# Substitutions in a minibinder against a Flexistipes thioredoxin-like protein

The target was a thioredoxin-like fold domain-containing protein from Flexistipes.

Target sequence: MIKLELFYNSDVDNETENLAQKLKEKFADKVDIFLRDTTKDQIPESYGIINPPVAVLDGRQKIKIEGHEEFEKLIMKAIF

Starting minibinder: SERARINAEIADLSRQMTRVQAGRGRQQDLYDREGSEEIAAVIASYDRQFDVKADRYMELMRRLQ

Here is the predicted structure of the unmutated complex.
Amino acid sequence: MIKLELFYNSDVDNETENLAQKLKEKFADKVDIFLRDTTKDQIPESYGIINPPVAVLDGRQKIKIEGHEEFEKLIMKAIF
Amino acid sequence: SERARINAEIADLSRQMTRVQAGRGRQQDLYDREGSEEIAAVIASYDRQFDVKADRYMELMRRLQ
Repeated sequence: MIKLELFYNSDVDNETENLAQKLKEKFADKVDIFLRDTTKDQIPESYGIINPPVAVLDGRQKIKIEGHEEFEKLIMKAIF
Repeated sequence: SERARINAEIADLSRQMTRVQAGRGRQQDLYDREGSEEIAAVIASYDRQFDVKADRYMELMRRLQ
């Protein structure tokens, strides 16, 4: 199963949590989704610089989250 | 029922998108070895097909809500 970590800054971002919920509703049986709050959670050094909101796919590929619908389509490409 | 028909179309779209990605994967492998513009154009065609089907898939998911 694909691992998707969504990094967001909870001080200024109130939308990435909604994106995570939408993705869970649509794809929970196909992708493991984790929310990571950059104000609270440690970021693995191997991920380098994280500029939220950003997704990390399978601990390897960083994808900047620029639009929710566009991001959902990118995730569908990884699932299918 | 309408919901059953929507779910059947979603399942069919899922199969179609899986086939598109399999074809794209084969072309990506070939592109990695040869790098031709012709292969790149075929990959772009698969990506357009996927996007159309993904848009339809998301629309149908909205109708189930």

All structures and binding effects here were predicted rather than measured, and they may be mistaken.

Mutant 1. Swapping in Q21->Y was predicted to make a far weaker binder than the starting design. Q21, on the binder's first helix, had hydrogen-bonded to the backbone of target K77 and rested against target F80. With tyrosine, no reliable bound arrangement emerged, perhaps because a rigid ring could not reproduce the glutamine's fit.

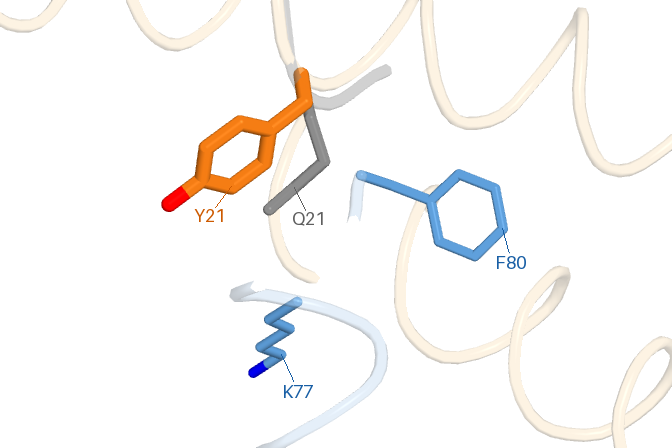
Q21->Y beside target K77 and F80, with the old side chain in gray, the new one in orange and target residues in blue. Each close-up shows one of several predicted models, with close polar atoms joined by dashes; the discussion ignores those that don't recur across predictions.

Mutant 2. The model suggested that D55->P left affinity much lower than before. D55, on the binder's second helix, had formed a salt bridge with target K73, despite lying near the target's like-charged E69. The mutant could not be placed with confidence. Proline removed the charge and tends to disrupt helices, and either could have mattered.

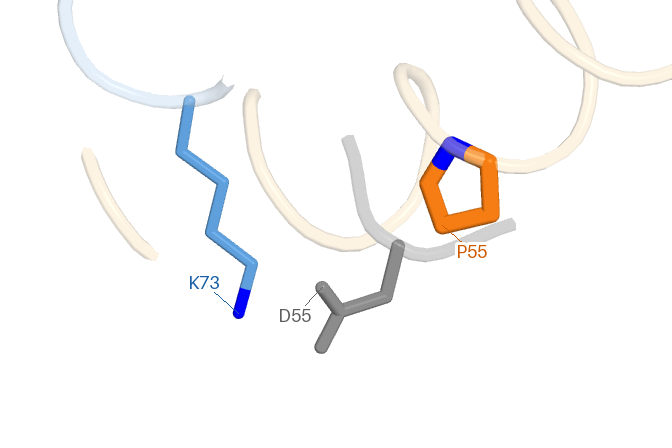
D55->P with target K73.

Mutant 3. The computed effect of F50->K was reduced binding relative to the incumbent. On the second helix, F50 had nestled against target M76, K77 and F80. Lysine left the docking uncertain, plausibly because it put a positive charge on a greasy patch, next to the target's own K77.

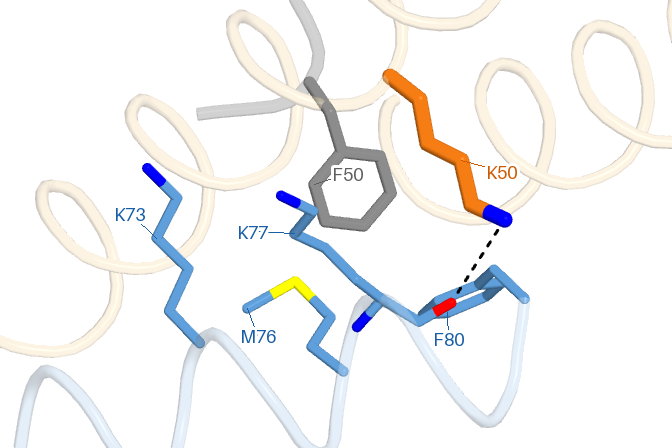
F50->K with target K73, M76, K77 and F80.

Mutant 4. In silico, A54->F lowered affinity. A54, on the second helix, had touched target K73 and M76, whereas phenylalanine reached M76, K77 and F80. Meanwhile the first helix lost its S14 contact with target F80, its M17 contact with target M76 and its Q21 hydrogen bond. The ring seemed to make room at its neighbours' expense.

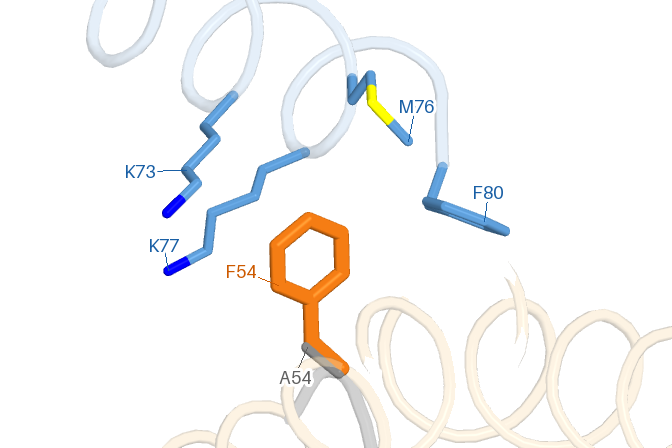
A54->F with target K73, M76, K77 and F80, the old binder laid onto the new pose.

Mutant 5. By the prediction, M61->Q probably left the binder holding on about as tightly. Both side chains lay against target K26 from the end of the second helix, and binder M58 picked up a contact with target E72. A flexible polar residue apparently served as well as methionine here, and the incumbent stayed.

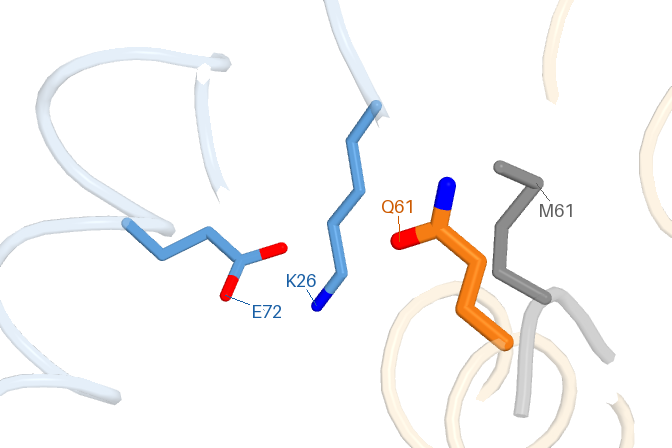
M61->Q with target K26 and E72.

Mutant 6. Once A54->E was made, the binder was expected to grip more loosely than the incumbent. Alanine's contacts with target K73 and M76 gave way to an ill-defined complex. Nearby target lysines might seem to invite an acid, but the space beside M76 was probably too cramped and nonpolar for one.

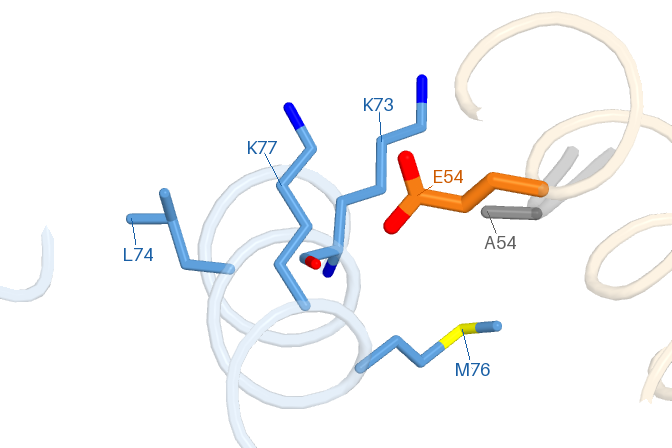
A54->E with target K73, L74, M76 and K77.

Mutant 7. Swapping in S14->D gave a stronger predicted binder, which became the incumbent. Serine, on the first helix, had only touched target F80. Aspartate kept that contact and added a salt bridge to target K30, the likely source of the gain. Elsewhere, binder M58 gained contact with target E72, and binder A54 lost touch with target K73.

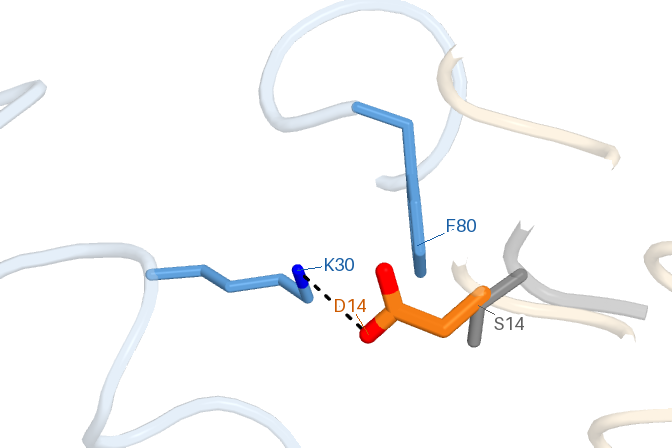
S14->D with target K30 and F80.

Mutant 8. The model suggested that D14->I left affinity far below the new incumbent's. Isoleucine still touched target F80, but the bridge to K30 was gone, as was binder Y57's contact with F80. Alongside the serine result, this implied that the position gained more from pairing with the lysine than from extra hydrophobic bulk.

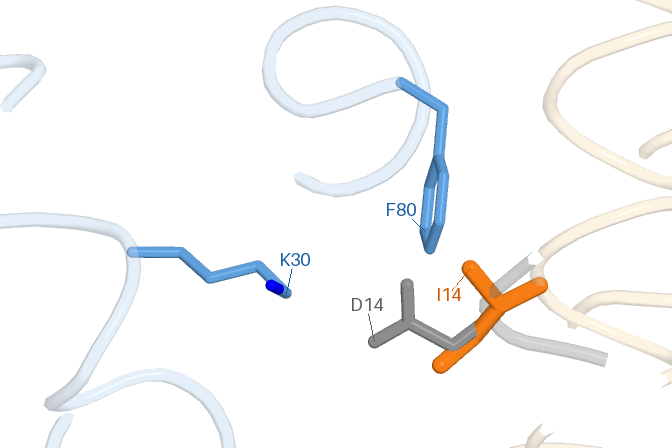
D14->I with target K30 and F80.

Mutant 9. For Q21->K, modelled binding was sharply reduced. Like glutamine, lysine hydrogen-bonded to the backbone of target K77 and leaned on F80, so the contacts did not explain the drop. Added positive charge near a lysine-rich surface may have contributed, though neutral tyrosine had also fared badly here.

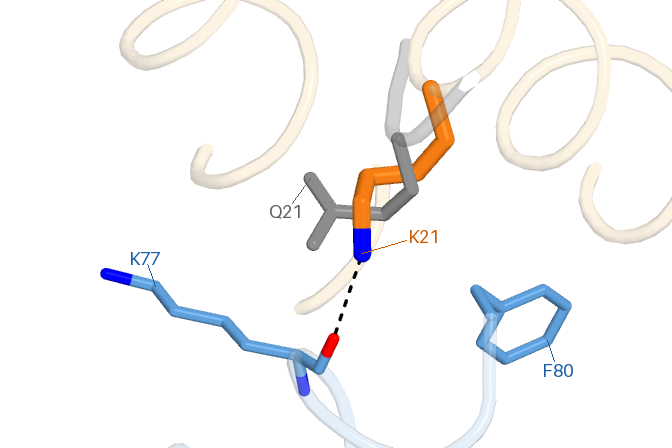
Q21->K with target K77 and F80.

Mutant 10. In silico, A54->L cut affinity steeply. Alanine had sat against target M76, and leucine yielded no trustworthy complex. Aromatic, acidic and aliphatic replacements had now all lost ground, which pointed to size as the common problem.

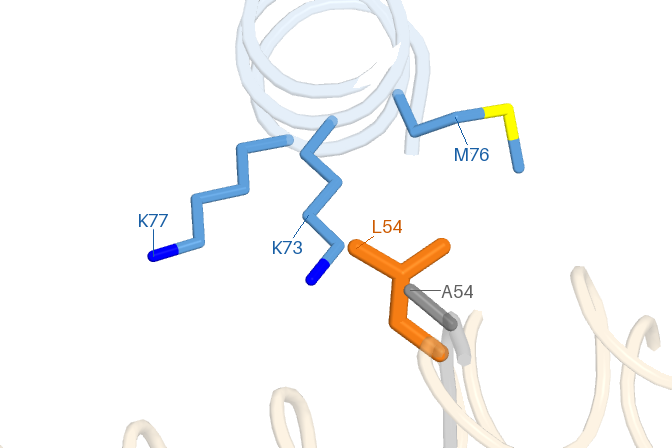
A54->L with target K73, M76 and K77.

Mutant 11. M61->F probably tightened binding, according to the prediction, and the mutant took over as incumbent with D14 retained. Target K26 was the partner both before and after, so no new contact accounted for the gain. A flat ring may have covered the lysine's hydrocarbon stem better than flexible methionine or glutamine did.

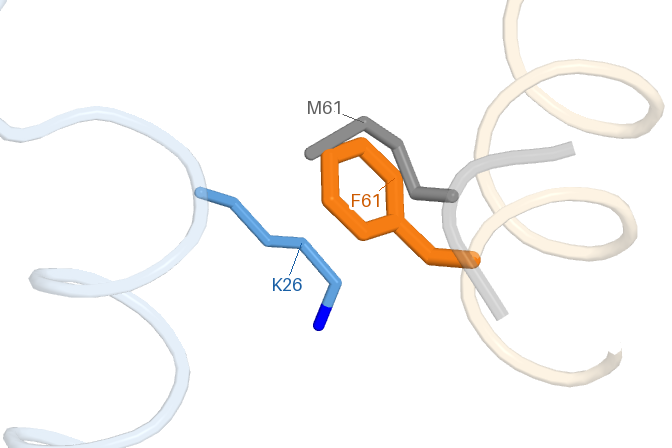
M61->F with target K26.

Mutant 12. Once F50->Y was made, the predicted grip was far looser than the incumbent's. Phenylalanine had fitted against target M76, K77 and F80, yet a single added hydroxyl left the binder without a dependable pose. As with lysine earlier, the patch appeared to have no place for a polar tip.

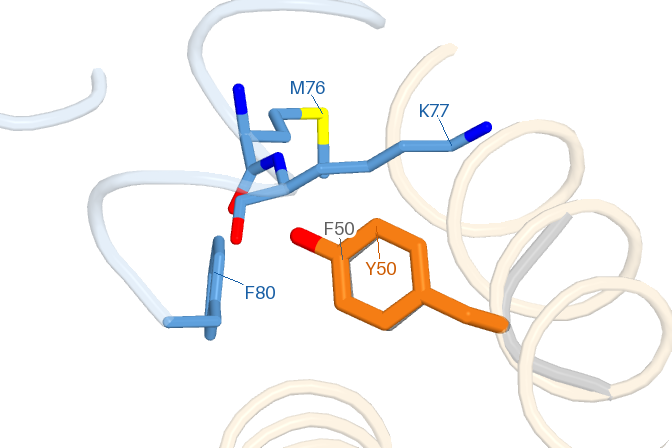
F50->Y with target M76, K77 and F80, the mutant laid onto the earlier design's pose.

Mutant 13. Swapping in M17->K was expected to make a much weaker binder. From the first helix, M17 had pressed against target M76 and F80, and with lysine the binding mode became uncertain. Burying a charge against those nonpolar side chains was the likely cost.

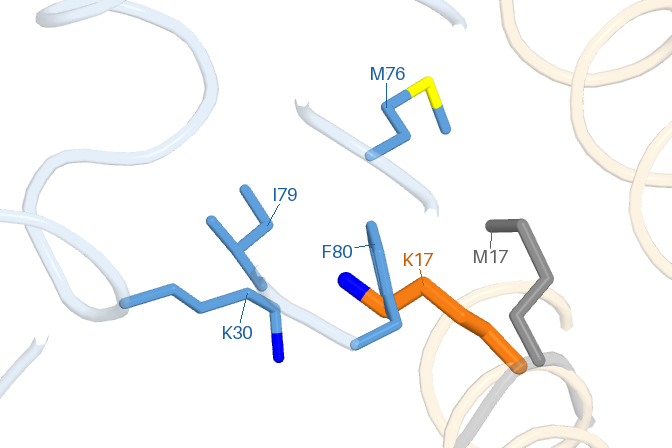
M17->K with target K30, M76, I79 and F80, the mutant laid onto the earlier design's pose.

Mutant 14. The model suggested that Y57->R left affinity far lower. Y57, on the second helix, had spanned target F27, M76 and F80. Arginine kept F27 and hydrogen-bonded to the backbone of target K26, but gave up M76 and F80. The new bond apparently could not compensate for replacing a ring with a charge in this hydrophobic spot.

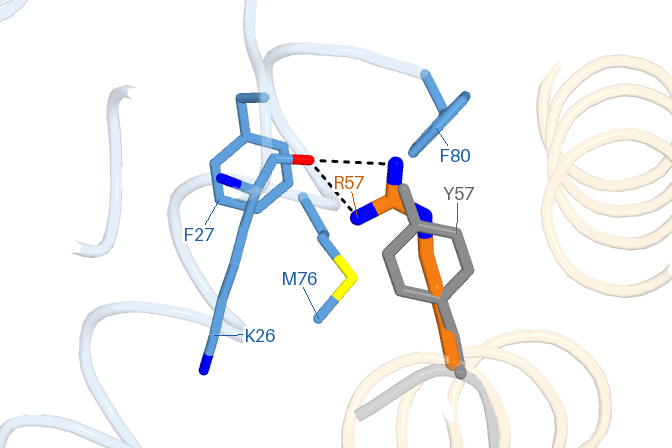
Y57->R with target K26, F27, M76 and F80.

Mutant 15. The computed effect of Y57->F was improved binding, and it joined D14 and F61 in a new incumbent. Phenylalanine kept target F27 and M76 while losing F80, and binder M58 gained contact with target K26. Unlike arginine, it preserved the ring, and shedding the hydroxyl may have suited the nonpolar surroundings.

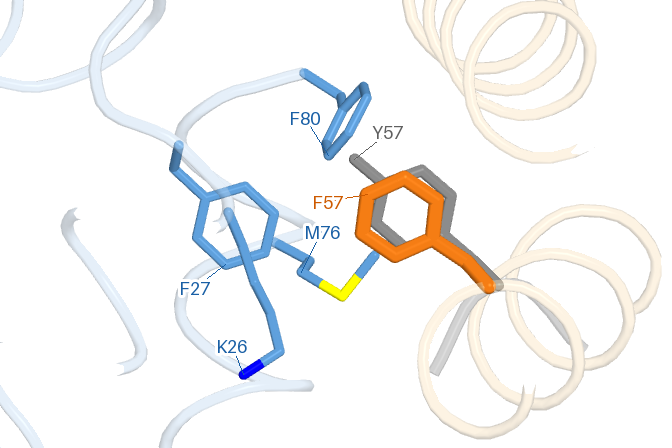
Y57->F with target K26, F27, M76 and F80.

Mutant 16. In silico, R33->Q left affinity essentially unchanged. Neither side chain at this first-helix position made lasting contact with the target, which presumably explained the indifference. The substitution was not carried forward.

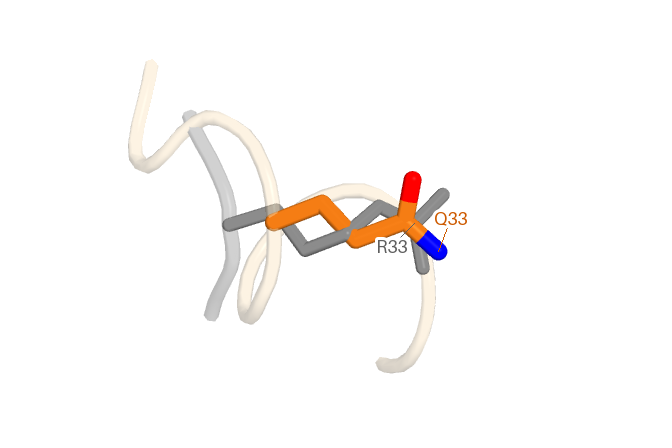
R33->Q, with no target residue close enough to be drawn.

Mutant 17. D55->I probably left the binder holding on far less tightly, by the prediction. Aspartate had been paired with target K73, and isoleucine produced no convincing docked structure. Isoleucine is much easier on a helix than proline, so the loss they shared, the salt bridge, looked important in its own right.

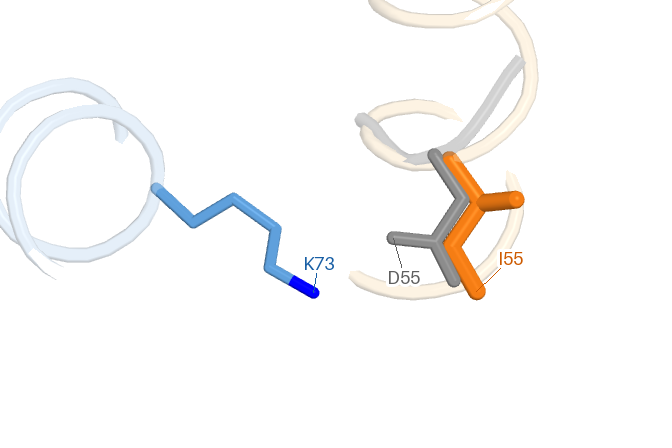
D55->I with target K73, the mutant laid onto the earlier design's pose.

The best design overall was mutant 15, carrying S14->D, Y57->F and M61->F. It was predicted to bind far better than the starting design, with a confidently modelled interface.

Final sequence: SERARINAEIADLDRQMTRVQAGRGRQQDLYDREGSEEIAAVIASYDRQFDVKADRFMELFRRLQ

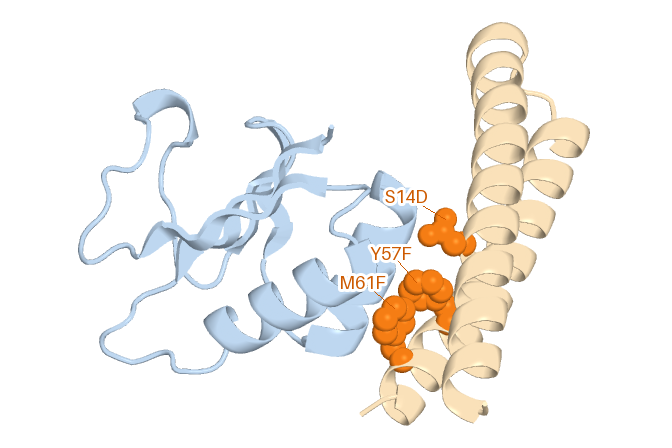
The whole final complex, with the target in pale blue, the binder in pale orange and the side chains that differ from the start as orange spheres.

The predictions favored a nonpolar core over target F27, M76 and F80, supplied by binder M17, F50 and F57, with a small alanine at 54. Phenylalanine beat tyrosine at both 50 and 57. Beside this core, binder F61 did best against target K26, and binder M58, never varied, touched target K26, E72 and M76. Glutamine was preferred at 21, where it hydrogen-bonded to the backbone of target K77.

Around the rim, the predictions favored acids facing the target's lysines: binder D14 with K30, despite the nearby target D29, and binder D55 with K73. Binder D51 also paired with target K77, and binder R62 with target E69, though neither was tested by substitution. The changes to avoid, on these predictions, were positive charges at binder positions 17, 21, 50 and 57, tyrosine at 21 or 50, larger side chains at 54, and trading the aspartate at 14 or 55 for a nonpolar residue.